# Designing an antibody against L-dopachrome isomerase

The target was L-dopachrome isomerase from Methylacidiphilum, or possibly one domain of it. The site spanned a largely polar helix, the loop following it, and neighboring loops bearing aromatic side chains.

Target sequence: MPYLSIETNVSLTEREQKELVEAASRFIVEKMNKPQAYTMVSWAGVKRILFAGNEEPAAFVELRAINLPLERCGEFSREICSLLEKHCGIKAERVFINFSDVSAKLWGYNRTTFG

Starting antibody Fv: VH: QVQLQQSGADLVRPGASVKLSCTASGFSITGNEMHWVKQRPEQGLEWIGRIIAKLDSIKYAPKFQDKATLTADTSSNTAYLQLSSLTSEDTAVYYCGRPFPDASWGQGTTLTVSS VL: DIVMTQSQKLMSTSVGDRVSITCKASQIIAGFLAWYQQKPGQSPKPLIYLASHRYTGVPDRFTGSGSGTDFTLTINNVQSDDLADYFCLQEDNVPLTFGAGTKLELK

The two are predicted to dock like this:
Amino acid sequence: MPYLSIETNVSLTEREQKELVEAASRFIVEKMNKPQAYTMVSWAGVKRILFAGNEEPAAFVELRAINLPLERCGEFSREICSLLEKHCGIKAERVFINFSDVSAKLWGYNRTTFG
Amino acid sequence: QVQLQQSGADLVRPGASVKLSCTASGFSITGNEMHWVKQRPEQGLEWIGRIIAKLDSIKYAPKFQDKATLTADTSSNTAYLQLSSLTSEDTAVYYCGRPFPDASWGQGTTLTVSS
Amino acid sequence: DIVMTQSQKLMSTSVGDRVSITCKASQIIAGFLAWYQQKPGQSPKPLIYLASHRYTGVPDRFTGSGSGTDFTLTINNVQSDDLADYFCLQEDNVPLTFGAGTKLELK
């Protein structure tokens, strides 16, 4: 059950936001082999971000999943960084990604949990 | 009411190709995962692949990578399974389905490959 | 690929009995397990999603349980209409994979 959210200080048009969300969804369904039906990607909007003492383009990404393959997070980090460079012009060195492996019992859905 | 109407039974010769259709009503295939499975007599079900038209995303099981081609025509709300280089091993019932979020499957198409 | 094993290929039962059909995954799939019923000449009918949730119209005598790798479909008070093939499907990862099925027949 993946959830990916993107915060950045880079403004995107509505079309660019749609393209980014769809590209991130495509990454999840193709690279993580997860069903689309339980995948959520969110454009979390434009934030003021101070990173390393400056406001140059930056992003914070959260990727939460049930059964997250921890050994593959380096691969996922590279894919997410490529996505943000292509769609937002953000350098990989200014991207933080937080990966979370979540217990199915802690993930609510449809008035119940996945556990 | 969600329904998936599949094309009728087909009898074909070895070496030919066939294109099976699956027309949805009650939902749009554009944003849904459309899946195909194969069932031979007294054998289990085999997953062939899935297509997500909105994401331009197609996945195949390795066994079917060089056998099957999945396409969709969103204007007619129809998914297609093309099978190439037919052999007797392709004789089966083929089902299309939307297993998520609320599972629905077509009635099946019987394909017979015979000299 | 995740291998789904249904060790019981054939089960004989009587009307009114309680039957349990098992399914084991080759790796942890949490609760991403569905159960299907299939009668000869018919398409698979969905019974259970997310290991334990009945689809609308599925009788209460069908219950699903388990998480992780070990899953069970229990049929209480078996009816003659319940005589069919039953198979599990893992929905955690593509390729989606099916169990080989368990045939339920009358003694």

Binder residues are labelled VH or VL and numbered sequentially along each chain, while unlabelled residues belong to the target. All structures and outcomes here were computed, and none was verified by measurement.

1. Checked in silico, VH E33I looked like a major downgrade from the starting design. This CDR-H1 glutamate had rested against P35 and Q36 and hydrogen-bonded to the backbone of Q36 and A37. With isoleucine, the antibody could not be placed reliably. The likely cause was the loss of those bonds, which a hydrocarbon side chain cannot make.

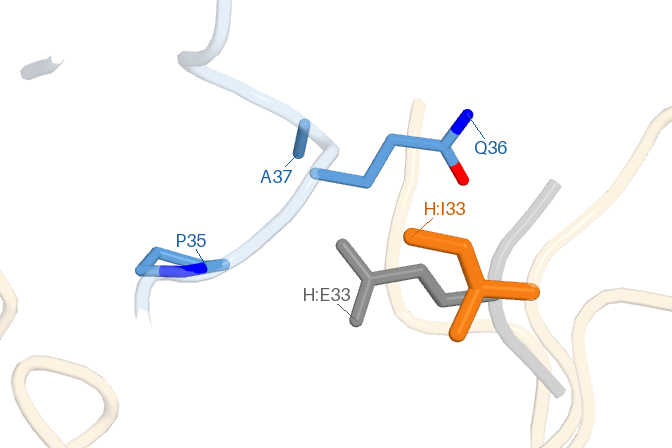
VH E33I beside P35, Q36 and A37, with the old side chain in gray, the new one in orange and target residues in blue. The close-ups each come from a single predicted structure, whose polar contacts are dashed; the text goes by what most predictions agree on, which may be fewer bonds.

2. VL A30V was predicted to be unfavorable against this target. The CDR-L1 alanine had only grazed I66, N67 and A104. Valine packed against I66 and A104, while VL F32 lost its contact with I66. The branched side chain may have crowded this corner, and the swap was dropped.

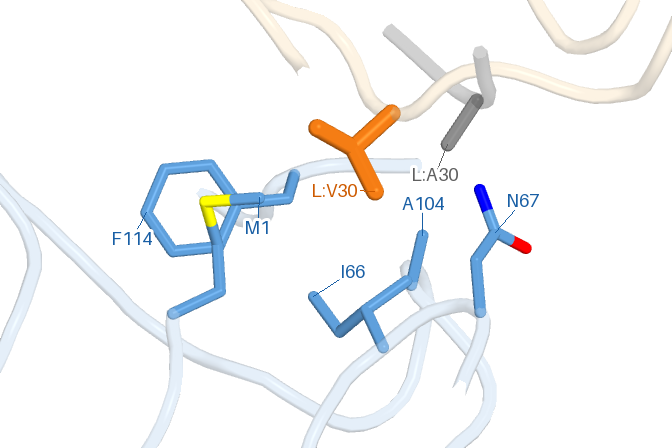
VL A30V near I66, N67 and A104.

3. What VL F32L did, basically, was leave predicted binding as it was. Phenylalanine in CDR-L1 had touched M1, I66 and F114. Leucine kept M1 and F114 and reached Y38, while VL A30 picked up I66. An aliphatic side chain apparently served this hydrophobic patch about as well as a ring, so the starting design stayed.

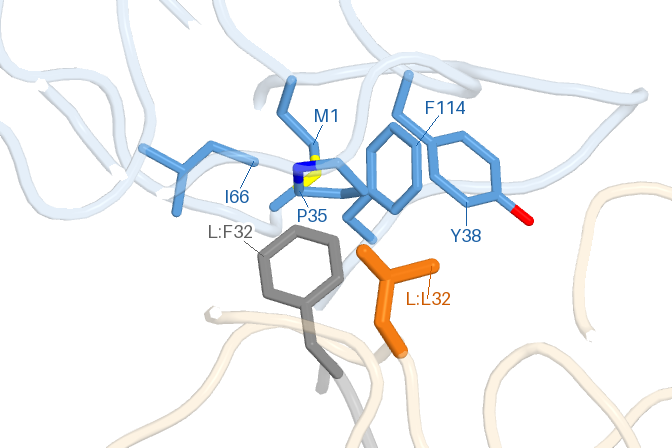
VL F32L among M1, P35, Y38, I66 and F114.

4. If tested, VL V94P should come out behind the starting design. In CDR-L3, valine had packed on N33 and shared a backbone hydrogen bond with it. Proline kept the packing but lost the bond, plausibly because it has no backbone NH. Farther away, VH E33 lost its P35 contact and A37 bond, and VH L55 left E22.

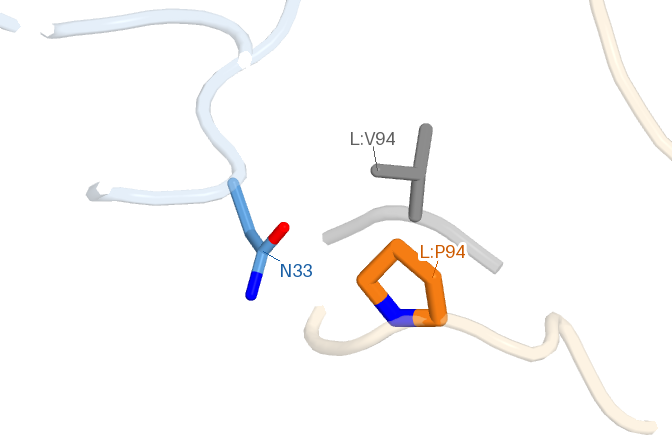
VL V94P next to N33.

5. Modelled together, VH L55K and VH K59L looked like a severe downgrade. In CDR-H2, the leucine had lain against E22 and S25, its backbone bonded to R26. The lysine had packed on E30 and hydrogen-bonded to N33 and the E30 backbone. No dependable complex emerged after the swaps. Losing hydrophobic packing or a hydrogen-bond donor could each have hurt, but the pair did not reveal which.

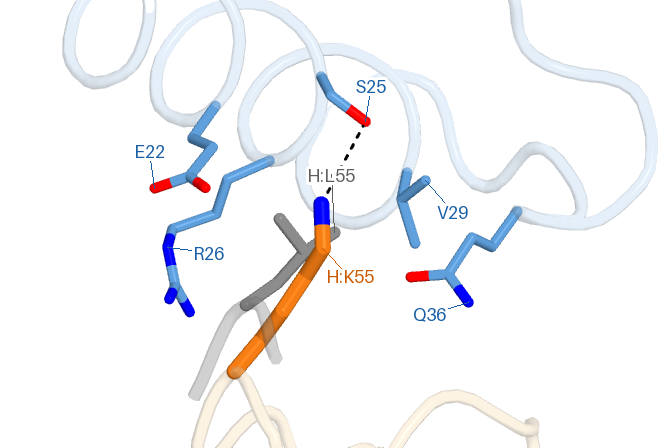
VH L55K alongside E22, S25, R26, V29 and Q36.

6. For VL D92H, the computed verdict was favorable. The CDR-L3 aspartate had formed a salt bridge with K34. Histidine gave that up, packed against M1 and N67, and hydrogen-bonded to N67. A larger, mostly neutral side chain may have suited this spot because burying a carboxylate is costly, even beside a lysine. This variant became the best design so far.

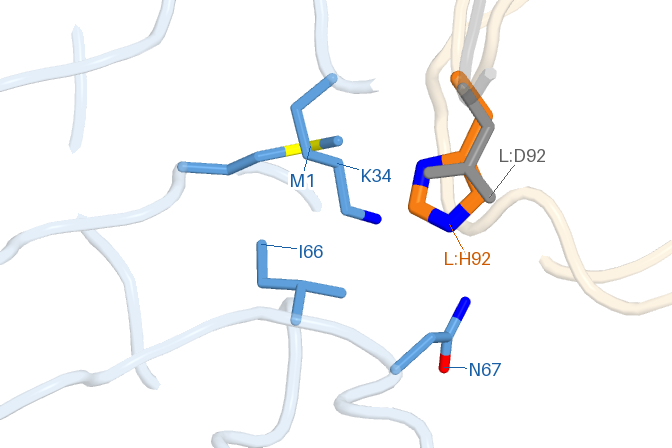
VL D92H with M1, K34, I66 and N67.

7. What VL G31A and VL V94T did together was boost predicted binding. In CDR-L1, alanine retained glycine's backbone hydrogen bond with F114 and added packing against it. In CDR-L3, threonine retained the backbone bond with N33 but lost valine's packing. VH K59 also lost its bond to the E30 backbone. An extra methyl group against F114 was a plausible benefit, though neither swap was tried alone. Both were carried forward with VL D92H.

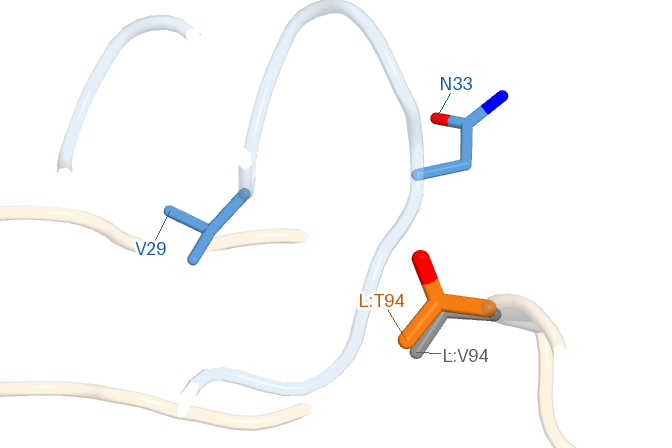
VL V94T near V29 and N33.

8. In a test, VH I52T with VL T94Q would be expected to finish far behind the best design so far. Local contacts hardly explained this: the CDR-H2 threonine touched Q36 as isoleucine had, and glutamine kept the backbone bond with N33. Elsewhere, VH L55 gained V29 and Q36, but VH E33 lost its A37 bond and VL A31 its F114 packing. That suggested a shifted interface, for which either swap could have been responsible.

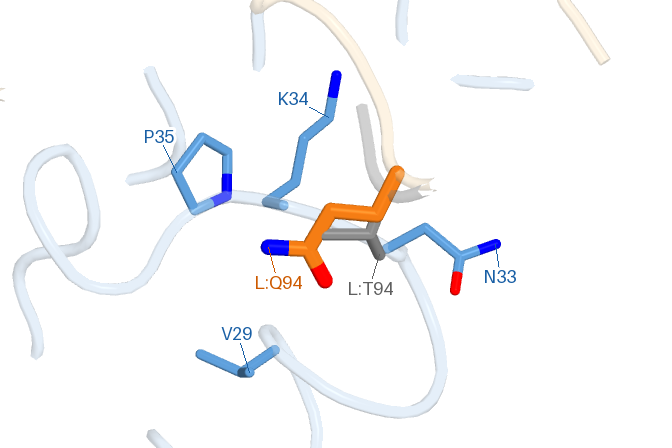
VL T94Q beside V29, N33, K34 and P35.

9. Checked computationally, VL Y49W with VL H92L looked like a wash. The framework tryptophan settled against N110, which tyrosine had scarcely reached, while leucine traded histidine's N67 bond for packing on M1. VL H53 gained a bond to T112, and VL N93 switched its bond from K34 to the N33 backbone. Packing was lost between VH S57 and E30 and between VL A31 and F114. Gains and losses may have cancelled, and neither swap was kept.

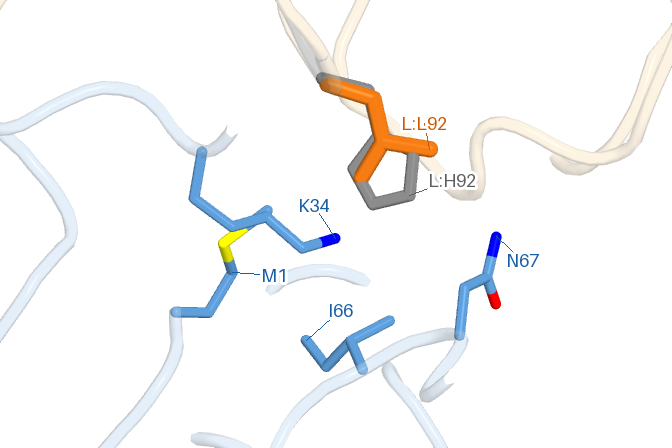
VL H92L with M1, K34, I66 and N67.

10. VL F32G with VL L50Y was predicted to be strongly unfavorable. The phenylalanine had covered Y38, I66 and F114, and the CDR-L2 leucine had met Y109 and F114. The variant yielded no trustworthy binding arrangement. Glycine may have left a cavity, or tyrosine may have been too bulky beside the target's rings. Both swaps were discarded.

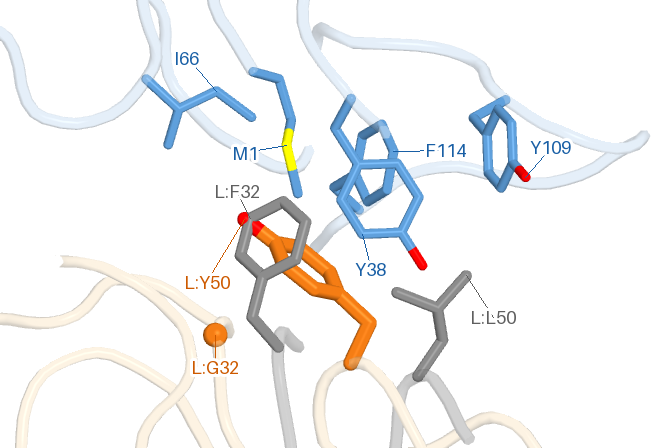
VL L50Y and VL F32G among M1, Y38, I66, Y109 and F114.

11. What VH P101L did, in essence, was strengthen modelled binding. Proline in CDR-H3 had only brushed A37, whereas leucine reached Y38 and Y109. Its longer hydrophobic side chain probably suited those aromatic rings, although removing proline could also have relaxed the loop. The swap joined the best design so far.

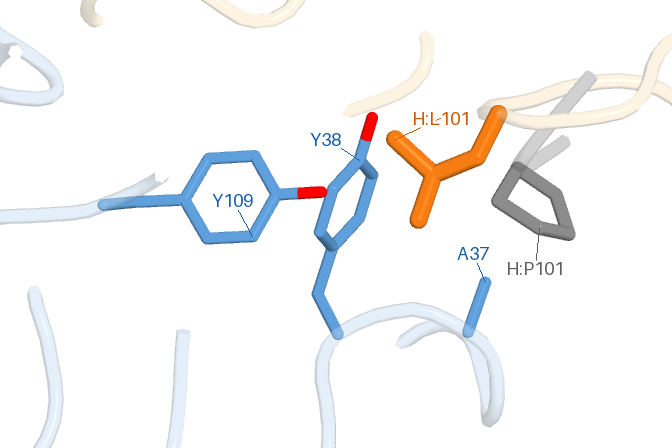
VH P101L near A37, Y38 and Y109.

12. If tested, VH K54R should come out level with the best design so far. Lysine and arginine at this CDR-H2 position both made only glancing contact with E22, so the positive charge apparently found no firm partner. VL H92 gained packing on M1, but the swap was not retained.

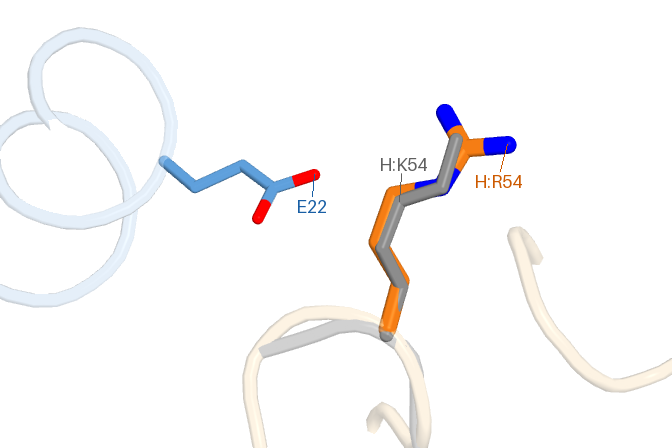
VH K54R beside E22.

13. In silico, VL E91L with VL N93S looked like an even trade. In CDR-L3, glutamate had skimmed P35, and leucine similarly skimmed M1 and P35. Serine exchanged asparagine's K34 hydrogen bond for contact with N33, while VL H53 gained packing on T112. The K34 bond seemed replaceable in this combination, and the pair was left behind.

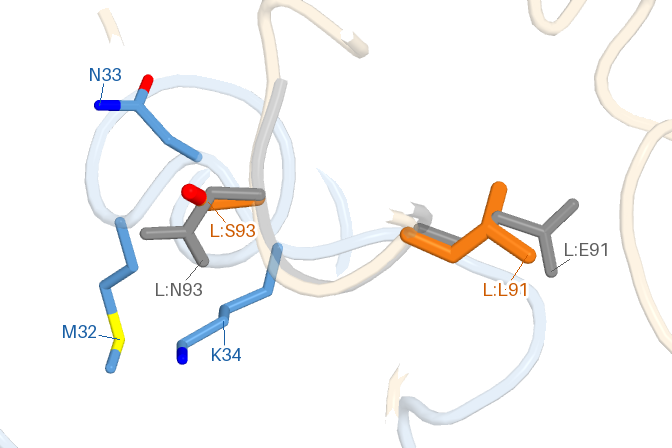
VL N93S and VL E91L near M32, N33 and K34.

14. VL F32I had essentially no predicted effect on binding. Isoleucine kept phenylalanine's F114 contact and exchanged Y38 and I66 for M1. New packing joined VL A31 to G115, VL H53 to T112 and VL H92 to M1. Meanwhile, VH L101 lost both tyrosines and VL N93 lost its K34 bond. The patch again seemed to accommodate another sizeable hydrophobic residue, but phenylalanine stayed.

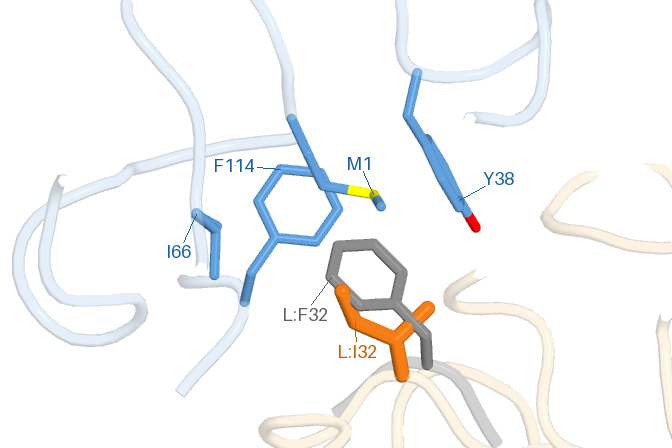
VL F32I among M1, Y38, I66 and F114.

15. What VL Y55H did, basically, was leave computed binding unchanged, and it was not kept. Neither residue at this CDR-L2 position touched the target consistently. VL H92 gained M1, while VH L101 again lost Y38 and Y109, suggesting that those tyrosine contacts did not fully explain the leucine's benefit.

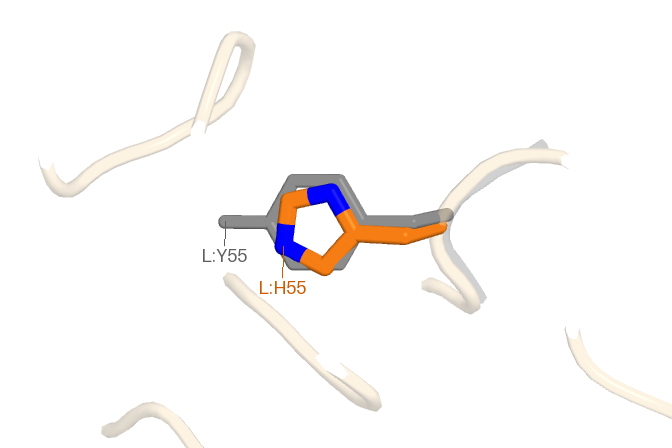
VL Y55H, with no target residue close enough to be drawn.

The best design overall carried VH P101L with VL G31A, VL D92H and VL V94T. It was predicted to be far better than the start, with a confidently modelled interface.

Final sequences: VH: QVQLQQSGADLVRPGASVKLSCTASGFSITGNEMHWVKQRPEQGLEWIGRIIAKLDSIKYAPKFQDKATLTADTSSNTAYLQLSSLTSEDTAVYYCGRPFLDASWGQGTTLTVSS VL: DIVMTQSQKLMSTSVGDRVSITCKASQIIAAFLAWYQQKPGQSPKPLIYLASHRYTGVPDRFTGSGSGTDFTLTINNVQSDDLADYFCLQEHNTPLTFGAGTKLELK

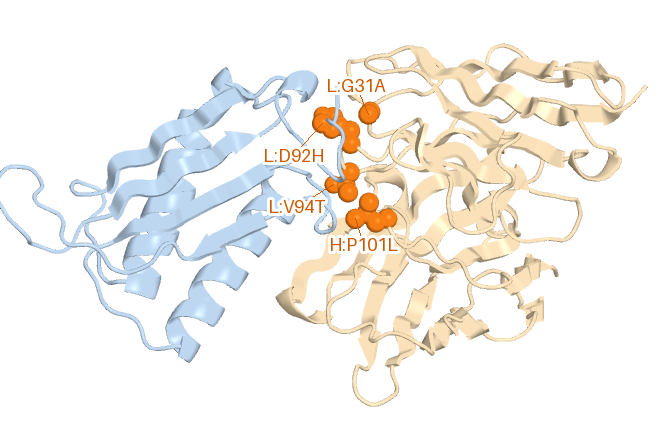
The final complex, with the target in pale blue, the binder in pale orange and side chains changed from the start as orange spheres.

On the polar side of this site, the predictions favored glutamate at VH 33, bonded to the Q36 and A37 backbone, and a backbone bond from VL 94 to N33, which valine and threonine both supplied. They also supported keeping VH I52, VH L55 and VH K59 along the helix and adjoining loop, though these were changed only in paired swaps.

On the aromatic side, they favored hydrophobic coverage of Y38, Y109 and F114: leucine at VH 101 and probably VL 50, and phenylalanine, leucine or isoleucine at VL 32. Nearby, they preferred histidine to aspartate at VL 92, a small alanine at VL 30, and VL A31 paired with VL T94. The changes to avoid were isoleucine at VH 33, valine at VL 30, proline at VL 94, and the pairs VH L55K with VH K59L, VH I52T with VL T94Q, and VL F32G with VL L50Y.